# Fitting a nanobody to a nucleotidyl transferase domain

How does a binder cover a surface that is both greasy and acidic? Burying hydrophobic side chains is favorable, but stripping water from carboxylates and backbone groups is costly unless they find new partners. Our target, a polymerase nucleotidyl transferase domain-containing protein from the Terrabacteria group, poses this problem. Every structure and binding effect described here is computed, not measured.

Target sequence: MDPIVGDRLEEVAALCRAANIRRLDLFGSAALGTVDPETSDLDYVVDLGEYEPGVAMRYLRFAEALGTLFGRAVDLGTVPSIKDPTFKAEVDRTSRRIFGEQ

Starting nanobody: QVQLQESGGGLVQAGGSLRLSCAASGNIDGIDAPGWYRQAPGKERELVAGIMGNGLTDYADSVKGRFTISRDNAKNTVYLQMNSLKPEDTAVYYCAVLEVDFPRLGSNNRYWGQGTQVTVSS

The predicted pose of the binder on its target:
Amino acid sequence: MDPIVGDRLEEVAALCRAANIRRLDLFGSAALGTVDPETSDLDYVVDLGEYEPGVAMRYLRFAEALGTLFGRAVDLGTVPSIKDPTFKAEVDRTSRRIFGEQ
Amino acid sequence: QVQLQESGGGLVQAGGSLRLSCAASGNIDGIDAPGWYRQAPGKERELVAGIMGNGLTDYADSVKGRFTISRDNAKNTVYLQMNSLKPEDTAVYYCAVLEVDFPRLGSNNRYWGQGTQVTVSS
């Protein structure tokens, strides 16, 4: 796990609790420790739990909070939105749980 | 790569209505939180409405009850129906999608349209 994320895990957990996130995974270059400081985005998959009214705002505001914390663009996918098998395999291969139960 | 084109803006009197359209060049079916944002002069861009892949919708408090977001997957288009417009709604309106894309495209996949001006006169 790249130190850019690894050094901020307590702050990420605080954001997850404030947004009532069930689980958060890091994947791609940040999970592998290969972040390019100038060009890499931070890639996450979020489990928002059961979809209920308010979920769209919760998701979008959480994405903004993560971007503000890291001072850089973040990609934040949801579990149901991962449909492409090749992309799913890359997420599964590189993902690391950073918040929530296994 | 998804390209977005907003339309439907214009000048309207307070209390009036407008319908904004966001036509996407790529398939957005099942993508969570396509949404509408707005930016007034001298202000930060703010989230107005979002729609989840399962159809659940949410709104900023300032527009709740007046604005309705919807999606037509057959037309690959997201709409914003704006009723009971106020001068405070004057802004450039943008549609965007937030998605995790195919790995070849990298990790930053929020796509913005060019925006459409909405002006509400008192």
């Amino acid at each position: 796990m790249d130190p850019i994320v690894g050094d901020r895990l307590e702050e990420v957990a605080a954001l997850c609790r404030a947004a009532n996130i069930r689980r958060l995974d890091l994947f791609g270059s940040a999970a592998l420790g290969t972040v390019d400081p100038e060009t890499s985005d931070l890639d996450y998959v979020v489990d928002l739990g059961e979809y209920e009214p308010g979920v769209a705002m919760r998701y979008l505001r959480f994405a903004e909070a993560l971007g503000t914390l890291f001072g850089r663009a973040v990609d934040l996918g949801t579990v149901p939105s991962i449909k492409d098998p090749t992309f799913k395999a890359e997420v599964d291969r590189t993902s690391r749980r950073i918040f929530g139960e296994q | 790569q998804v390209q977005l084109q907003e339309s439907g803006g214009g000048l309207v009197q307070a209390g009036g209505s407008l319908r904004l359209s966001c036509a996407a060049s790529g398939n957005i079916d099942g993508i969570d939180a396509p949404g509408w944002y707005r930016q007034a002069p001298g202000k930060e861009r703010e989230l107005v409405a979002g729609i989840m892949g399962n159809g659940l919708t949410d709104y900023a408090d300032s527009v709740k009850g007046r604005f309705t977001i919807s999606r037509d997957n057959a037309k690959n288009t997201v709409y914003l129906q704006m009723n009971s417009l106020k001068p405070e709604d004057t802004a450039v309106y943008y549609c965007a999608v937030l998605e995790v894309d195919f790995p070849r495209l990298g990790s930053n996949n929020r796509y913005w349209g060019q925006g459409t001006q909405v002006t509400v006169s008192s």

Numbering is sequential along each chain, not by an antibody scheme. Target residues are labeled as such; all others are the nanobody's. Initially, the binding loops CDR1 and CDR2 meet the target helix bearing Tyr59 and Leu60, while CDR3 reaches target Asp75 and Phe87. Each variant is compared with its parent, the best design so far. Swaps come in groups, so explanations are inferences.

## Glycine in place of Ala33, glutamate in place of Gly50, phenylalanine in place of Leu56

Ala33 rests on target Tyr59 and Leu60, Gly50 grazes target Ala56 and Leu60, and Leu56 meets target Tyr51 and Glu52. This variant is predicted to be very harmful. No reliable pose emerges; glutamate may force charge against the hydrophobic helix.

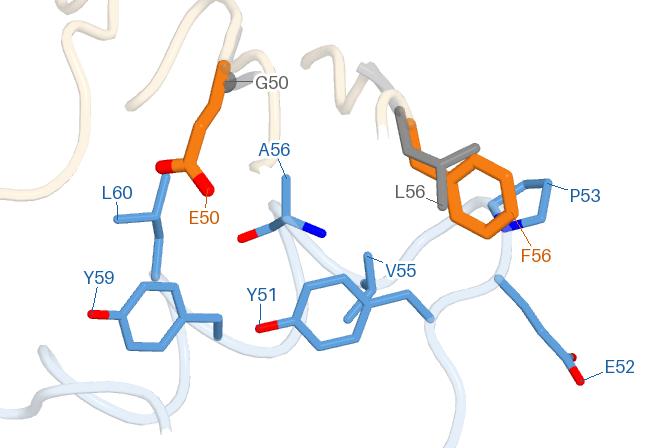
Phe56 and Glu50 on the parent's pose near target Tyr51 and Leu60, with old side chains gray, new ones orange and target residues blue. These views use one predicted model apiece and draw its polar contacts as dashes; the description keeps to bonds found in a majority of the models.

## Asparagine in place of Gly30, glutamate in place of Asp32, glycine in place of Asn108

In CDR1, Gly30 brushes target Lys83 and Asp32 hydrogen-bonds to target Tyr51 and Thr78. Asn108's backbone bonds to target Asp75. The swaps are expected to reduce affinity. Gly108 adds a bond to target Asp41, but Glu32, perhaps too long, loses target Tyr51.

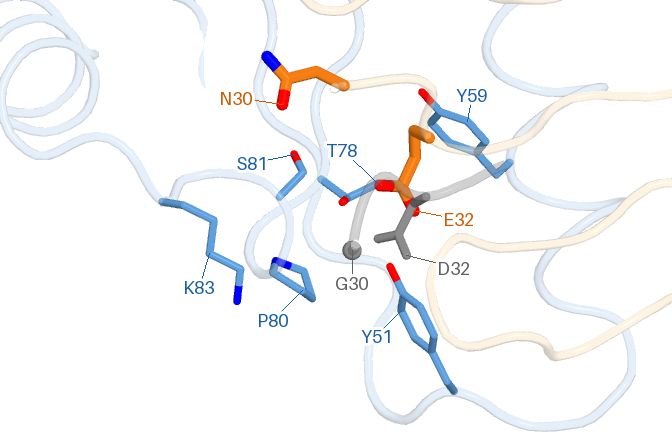
Glu32 and Asn30 with target Tyr51, Thr78 and Lys83.

## Threonine in place of Gly30, tryptophan in place of both Asp58 and Phe102

Gly30 is peripheral, Phe102 touches target Asp84, and Asp58 in CDR2 hydrogen-bonds to the target backbone from Gly54 to Met57. Predicted affinity falls sharply, and placement becomes uncertain. Aspartate probably caps the exposed amides where the helix begins, which tryptophan cannot do.

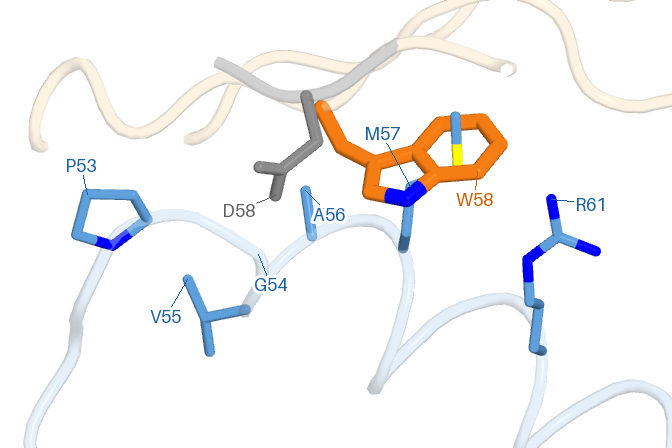
Trp58 on the parent's pose beside target Gly54 to Met57.

## Aspartate in place of Gly50, tyrosine in place of Phe102, threonine in place of Ser107

Gly50 skims the helix, while Phe102 and Ser107 contact target Asp84 and Asp75, respectively. The prediction is strongly harmful. Without a dependable pose the cause is unclear, though position 50 again receives an acid.

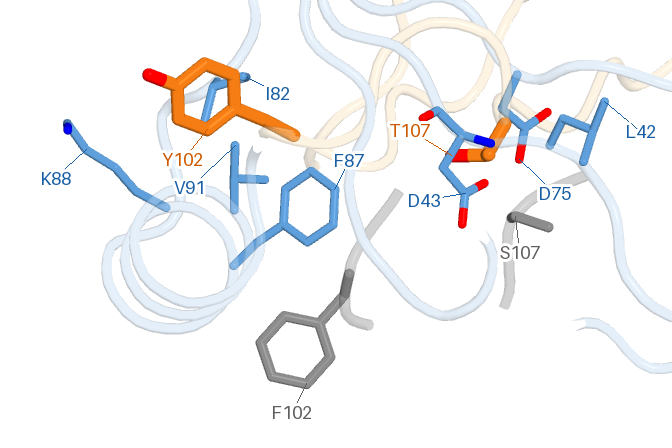
Thr107 and Tyr102 on the parent's pose, with target Asp75 and Phe87.

## Isoleucine in place of Gly50, glutamine in place of Val100, lysine in place of Phe102, leucine in place of Pro103

Gly50 faces the helix, Val100 and Pro103 lean on target Phe87, and Phe102 meets target Asp84. A large loss of affinity is expected. No pose is trustworthy. Size may matter at position 50, although the CDR3 swaps could equally be responsible.

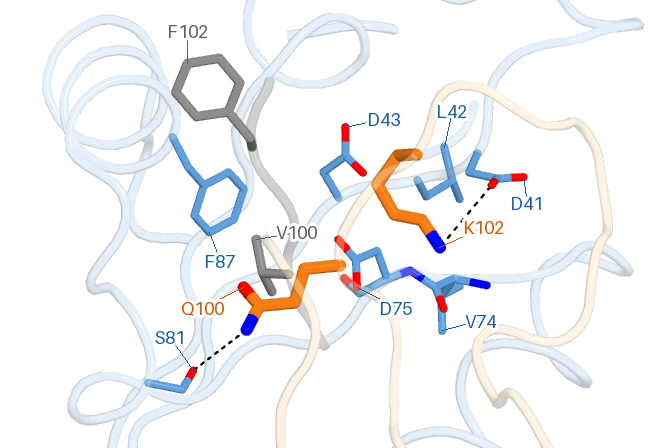
Gln100 and Lys102 with target Asp75 and Phe87.

## Leucine in place of Asn54, phenylalanine in place of Tyr59, tryptophan in place of Phe102, tyrosine in place of Asn108

The nanobody's Asn54 and Tyr59 graze target Tyr51 and Met57; Phe102 and Asn108 engage target Asp84 and Asp75. This set is predicted to be harmful. The nanobody docks differently, with Trp102 on target Tyr51 and Tyr108 on target Leu60. Added hydrophobic surface may favor a competing orientation.

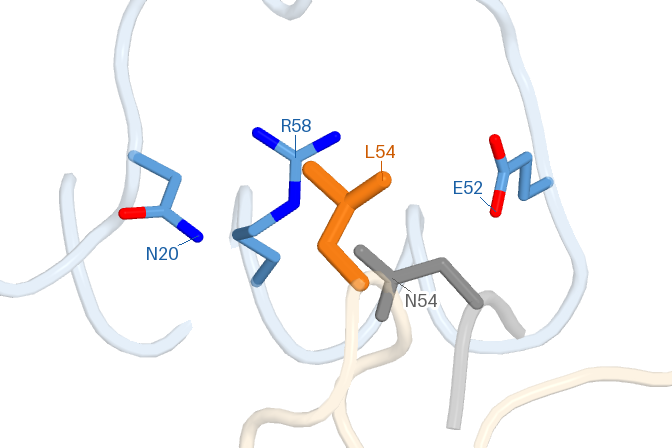
Leu54 with target Asn20, Glu52 and Arg58, the parent overlaid on the variant's pose.

## Serine in place of Asp32, phenylalanine in place of Asp101, alanine in place of Ser107

Asp32 bonds to target Tyr51 and Thr78, Asp101 brushes target Phe87, and Ser107 touches target Asp75. Modelled affinity drops steeply. The pose shifts and no new residue makes firm contact; serine seems too short to replace aspartate's bonds.

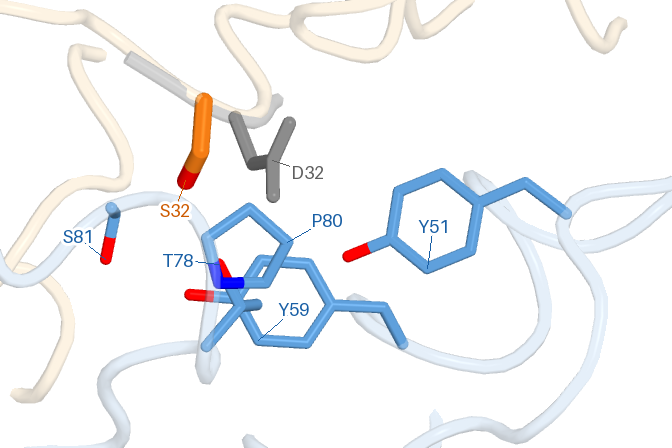
Ser32 with target Tyr51, Thr78 and Ser81.

## Isoleucine in place of Asp58, leucine in place of Tyr59, phenylalanine in place of Leu98

Asp58 caps the helix, neighboring Tyr59 skims target Met57, and Leu98 covers target Tyr59 and Leu60. These swaps are expected to reduce affinity greatly. No convincing complex results, plausibly because isoleucine's side chain cannot accept hydrogen bonds.

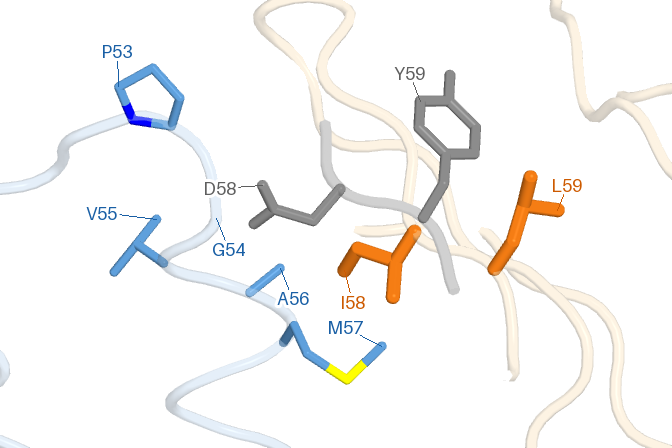
Ile58 and Leu59 with target Pro53 to Met57.

## Asparagine in place of Glu99, lysine in place of Asp101, valine in place of Phe102, arginine in place of Pro103

Glu99 has no stable partner, Asp101 grazes target Phe87, and Phe102 and Pro103 contact target Asp84 and Phe87. The variant is predicted to be helpful and becomes the parent. In a shifted pose, Lys101 lies against target Phe87 and forms a salt bridge with target Asp84. The other new residues make little contact, but a more positive CDR3 probably suits this acidic surface.

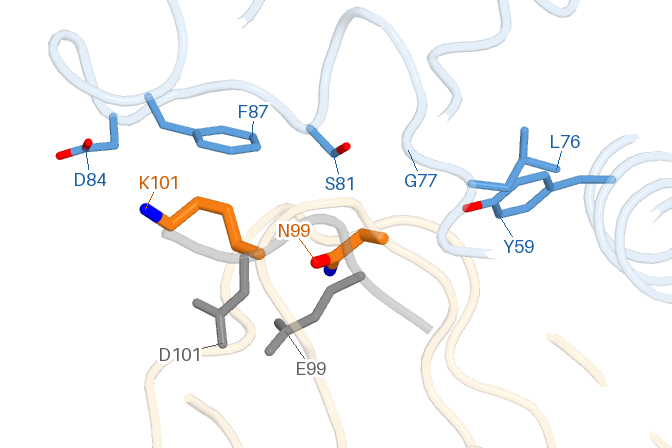
Lys101 and Asn99 with target Tyr59, Asp84 and Phe87.

## Serine in place of Pro34, leucine in place of Met52, isoleucine in place of Leu98

Pro34 lacks lasting contact, Met52 covers target Tyr51, Val55, Ala56 and Tyr59, and Leu98 now meets target Leu60 and Ala63. The swaps are expected to enhance affinity, and all carry forward. The pose moves again: Leu52 keeps three partners, Ile98 takes target Tyr59, and Asp32 gains a bond to target Thr78's backbone. Branched side chains may seat the nanobody better.

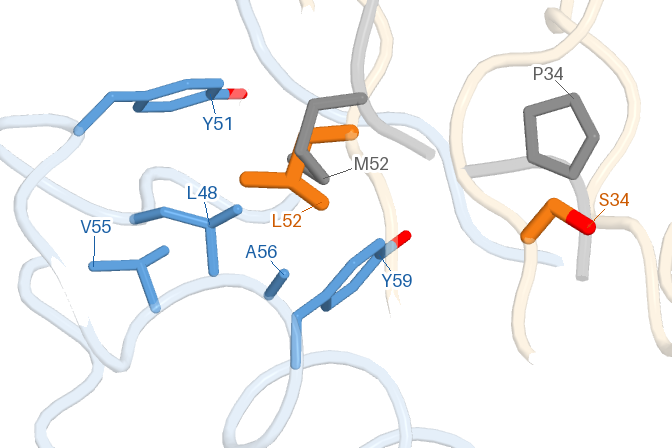
Leu52 and Ser34 with target Tyr51, Val55 and Tyr59.

## Glutamine in place of Thr57, glycine in place of Asn108, phenylalanine in place of Arg110

Thr57 has no regular partner, Asn108's backbone now bonds to target Asp41, and Arg110 touches target Ala63. Predicted affinity rises, making this the parent. Gly108 keeps the bond, Phe110 covers target Ala63 and Glu64, and Arg103 pairs with target Glu90. Asn109 gains a backbone-to-backbone bond with target Val74, perhaps allowed by glycine's flexibility.

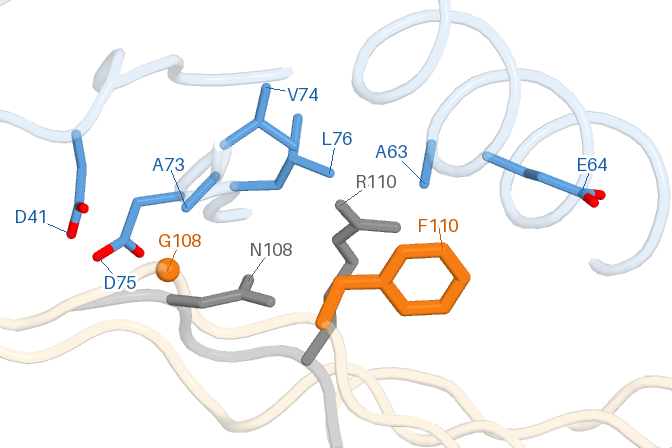
Phe110 and Gly108 with target Asp41, Ala63 and Glu64.

## Leucine in place of Asp32, methionine in place of Leu52, threonine in place of Ile98

Asp32 bonds to target Thr78 and Ser81, while Leu52 and Ile98 rest on the helix. The combination is predicted to be harmful. Thr98 adds a hydrogen bond to target Tyr59, apparently too little to offset those lost with Asp32.

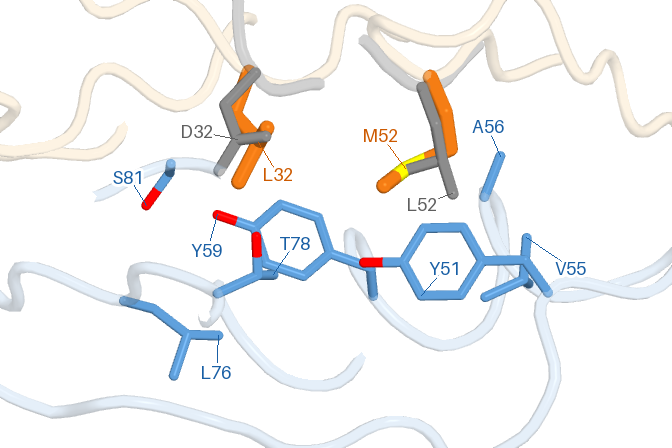
Met52 and Leu32 with target Tyr51, Tyr59 and Ser81.

## Asparagine in place of both Gly106 and Gly108, valine in place of Asn109, leucine in place of Phe110

Both glycines lie by target Asp41, Asn109 hydrogen-bonds along the target strand from Val74 to Leu76, and Phe110 covers target Ala63 and Glu64. Reduced affinity is expected. Val109 keeps only one hydrogen bond, through its backbone, and Leu110 loses target Ala63; either loss could matter.

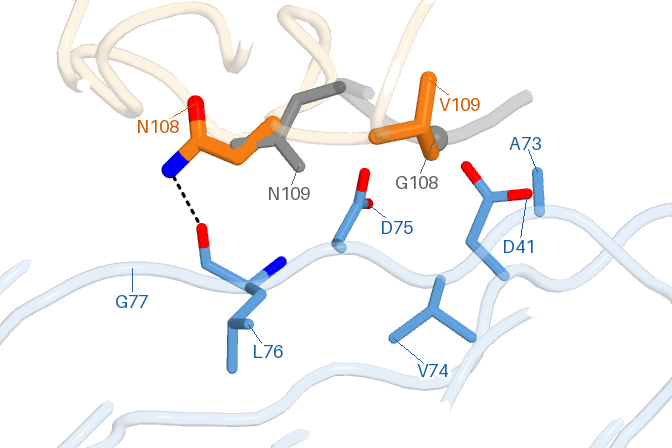
Val109 and Asn108 with target Asp41, Val74 and Asp75.

## Methionine in place of Gly50, tyrosine in place of Asn54, leucine in place of Tyr59

The nanobody's Gly50 and Tyr59 skim the helix, and Asn54 touches target Tyr51. The predicted harm is large, with no credible pose. Even flexible methionine may find no room at position 50.

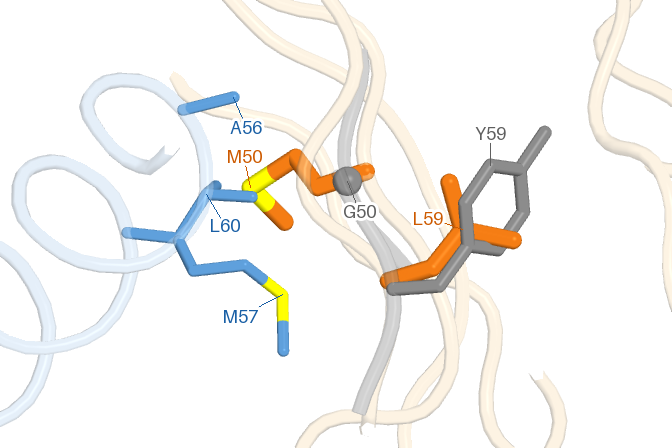
Met50 and Leu59 on the parent's pose, with target Ala56, Met57 and Leu60.

## Asparagine in place of Asp32, isoleucine in place of Asp58, leucine in place of Asn109

The old residues hydrogen-bond to target Thr78, the helix tip and the strand, respectively. Computed affinity plunges. No pose can be trusted, but disturbing three polar anchors together is a likely cause.

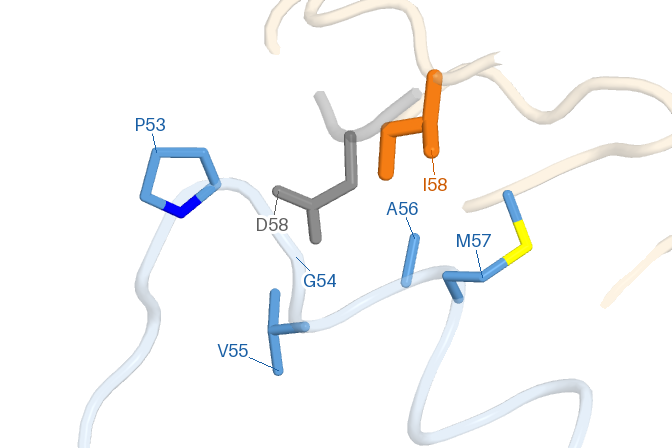
Ile58 with target Gly54 to Met57.

## Glutamate in place of Asp58, leucine in place of both Lys101 and Gly106

Asp58 caps the helix and Gly106 brushes target Thr39. Lys101 now contacts target Phe27 and Phe87 and forms salt bridges with target Asp43 and Asp75. The swaps are expected to reduce affinity. Glu58 preserves the cap and Leu101 the aromatic contacts, which suggests that the missing salt bridges matter.

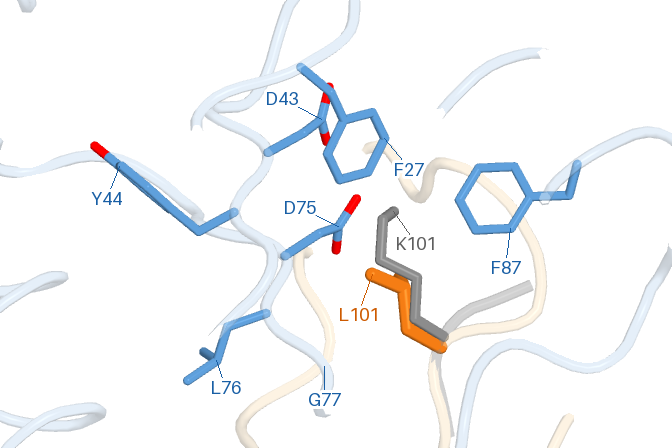
Leu101 with target Phe27, Asp43, Asp75 and Phe87.

## Threonine in place of Leu56, arginine in place of Gly106, isoleucine in place of Asn109

Leu56 covers target Tyr51, Glu52 and Val55, Gly106 grazes target Asp41, and Asn109 holds the strand. This variant is predicted to be very harmful. Arg106 gains a salt bridge with target Asp41, probably outweighed by Thr56's scant packing and the side-chain bonds lost at 109.

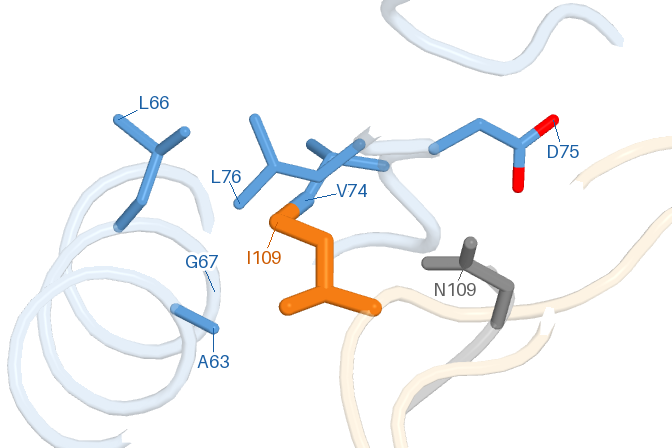
Ile109 with target Val74 to Leu76, the parent overlaid on the variant's pose.

## Asparagine in place of both Gly50 and Arg103, aspartate in place of Asn109

Gly50 faces the helix, Arg103 engages target Phe87 and Glu90, and Asn109 bonds to target Asp75. Much lower affinity is expected. The pose is unresolved; crowding at 50 and repulsion from the target's acids are both plausible.

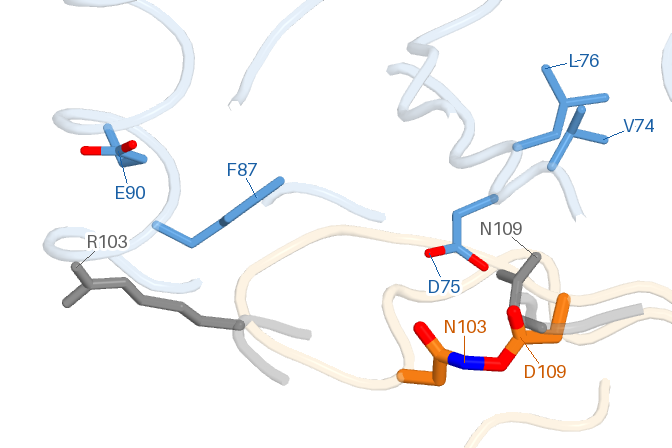
Asp109 and Asn103 with target Asp75, Phe87 and Glu90.

## Aspartate in place of Asn54, tyrosine in place of Asp58, leucine in place of Phe110

Asn54 meets target Tyr51, Asp58 caps the helix, and Phe110 covers target Ala63 and Glu64. The swaps are expected to reduce affinity severely. Leu110 keeps both partners, but Asp54 loses contact and Tyr58 makes no capping bonds, probably the greater cost.

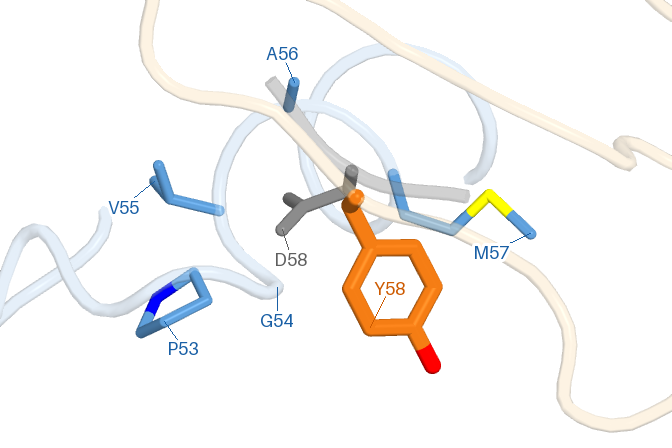
Tyr58 with target Pro53, Gly54 and Met57.

## The resulting design

The best design is the variant that introduces Gln57, Gly108 and Phe110, inheriting Ser34, Leu52, Ile98, Asn99, Lys101, Val102 and Arg103. Its interface is confidently modelled, and its predicted affinity far exceeds the starting nanobody's.

Final sequence: QVQLQESGGGLVQAGGSLRLSCAASGNIDGIDASGWYRQAPGKERELVAGILGNGLQDYADSVKGRFTISRDNAKNTVYLQMNSLKPEDTAVYYCAVINVKVRRLGSGNFYWGQGTQVTVSS

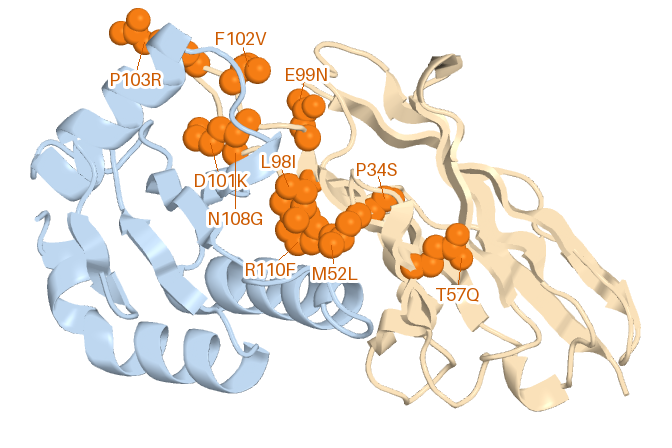
The final complex, with the target pale blue, the nanobody pale orange and changed side chains as orange spheres.

## What this target wants

The predictions favor three polar anchors: Asp58 capping the helix, Asp32 bonding to target Thr78 and Ser81, and Asn109 pairing with the strand. Around them, hydrophobic Ala33, Leu47, Leu52, Leu56, Ile98 and Phe110 cover the helix and its preceding loop. Positive charge is favored in CDR3, where Lys101 and Arg103 lie against aromatic rings and reach carboxylates.

Although no swap is tested alone, the predictions argue against any side chain at position 50, against losing the carboxylate at 58, and against replacing Asp32 or Asn109. They favor hydrophobic contact that leaves the hydrogen bonds and salt bridges intact.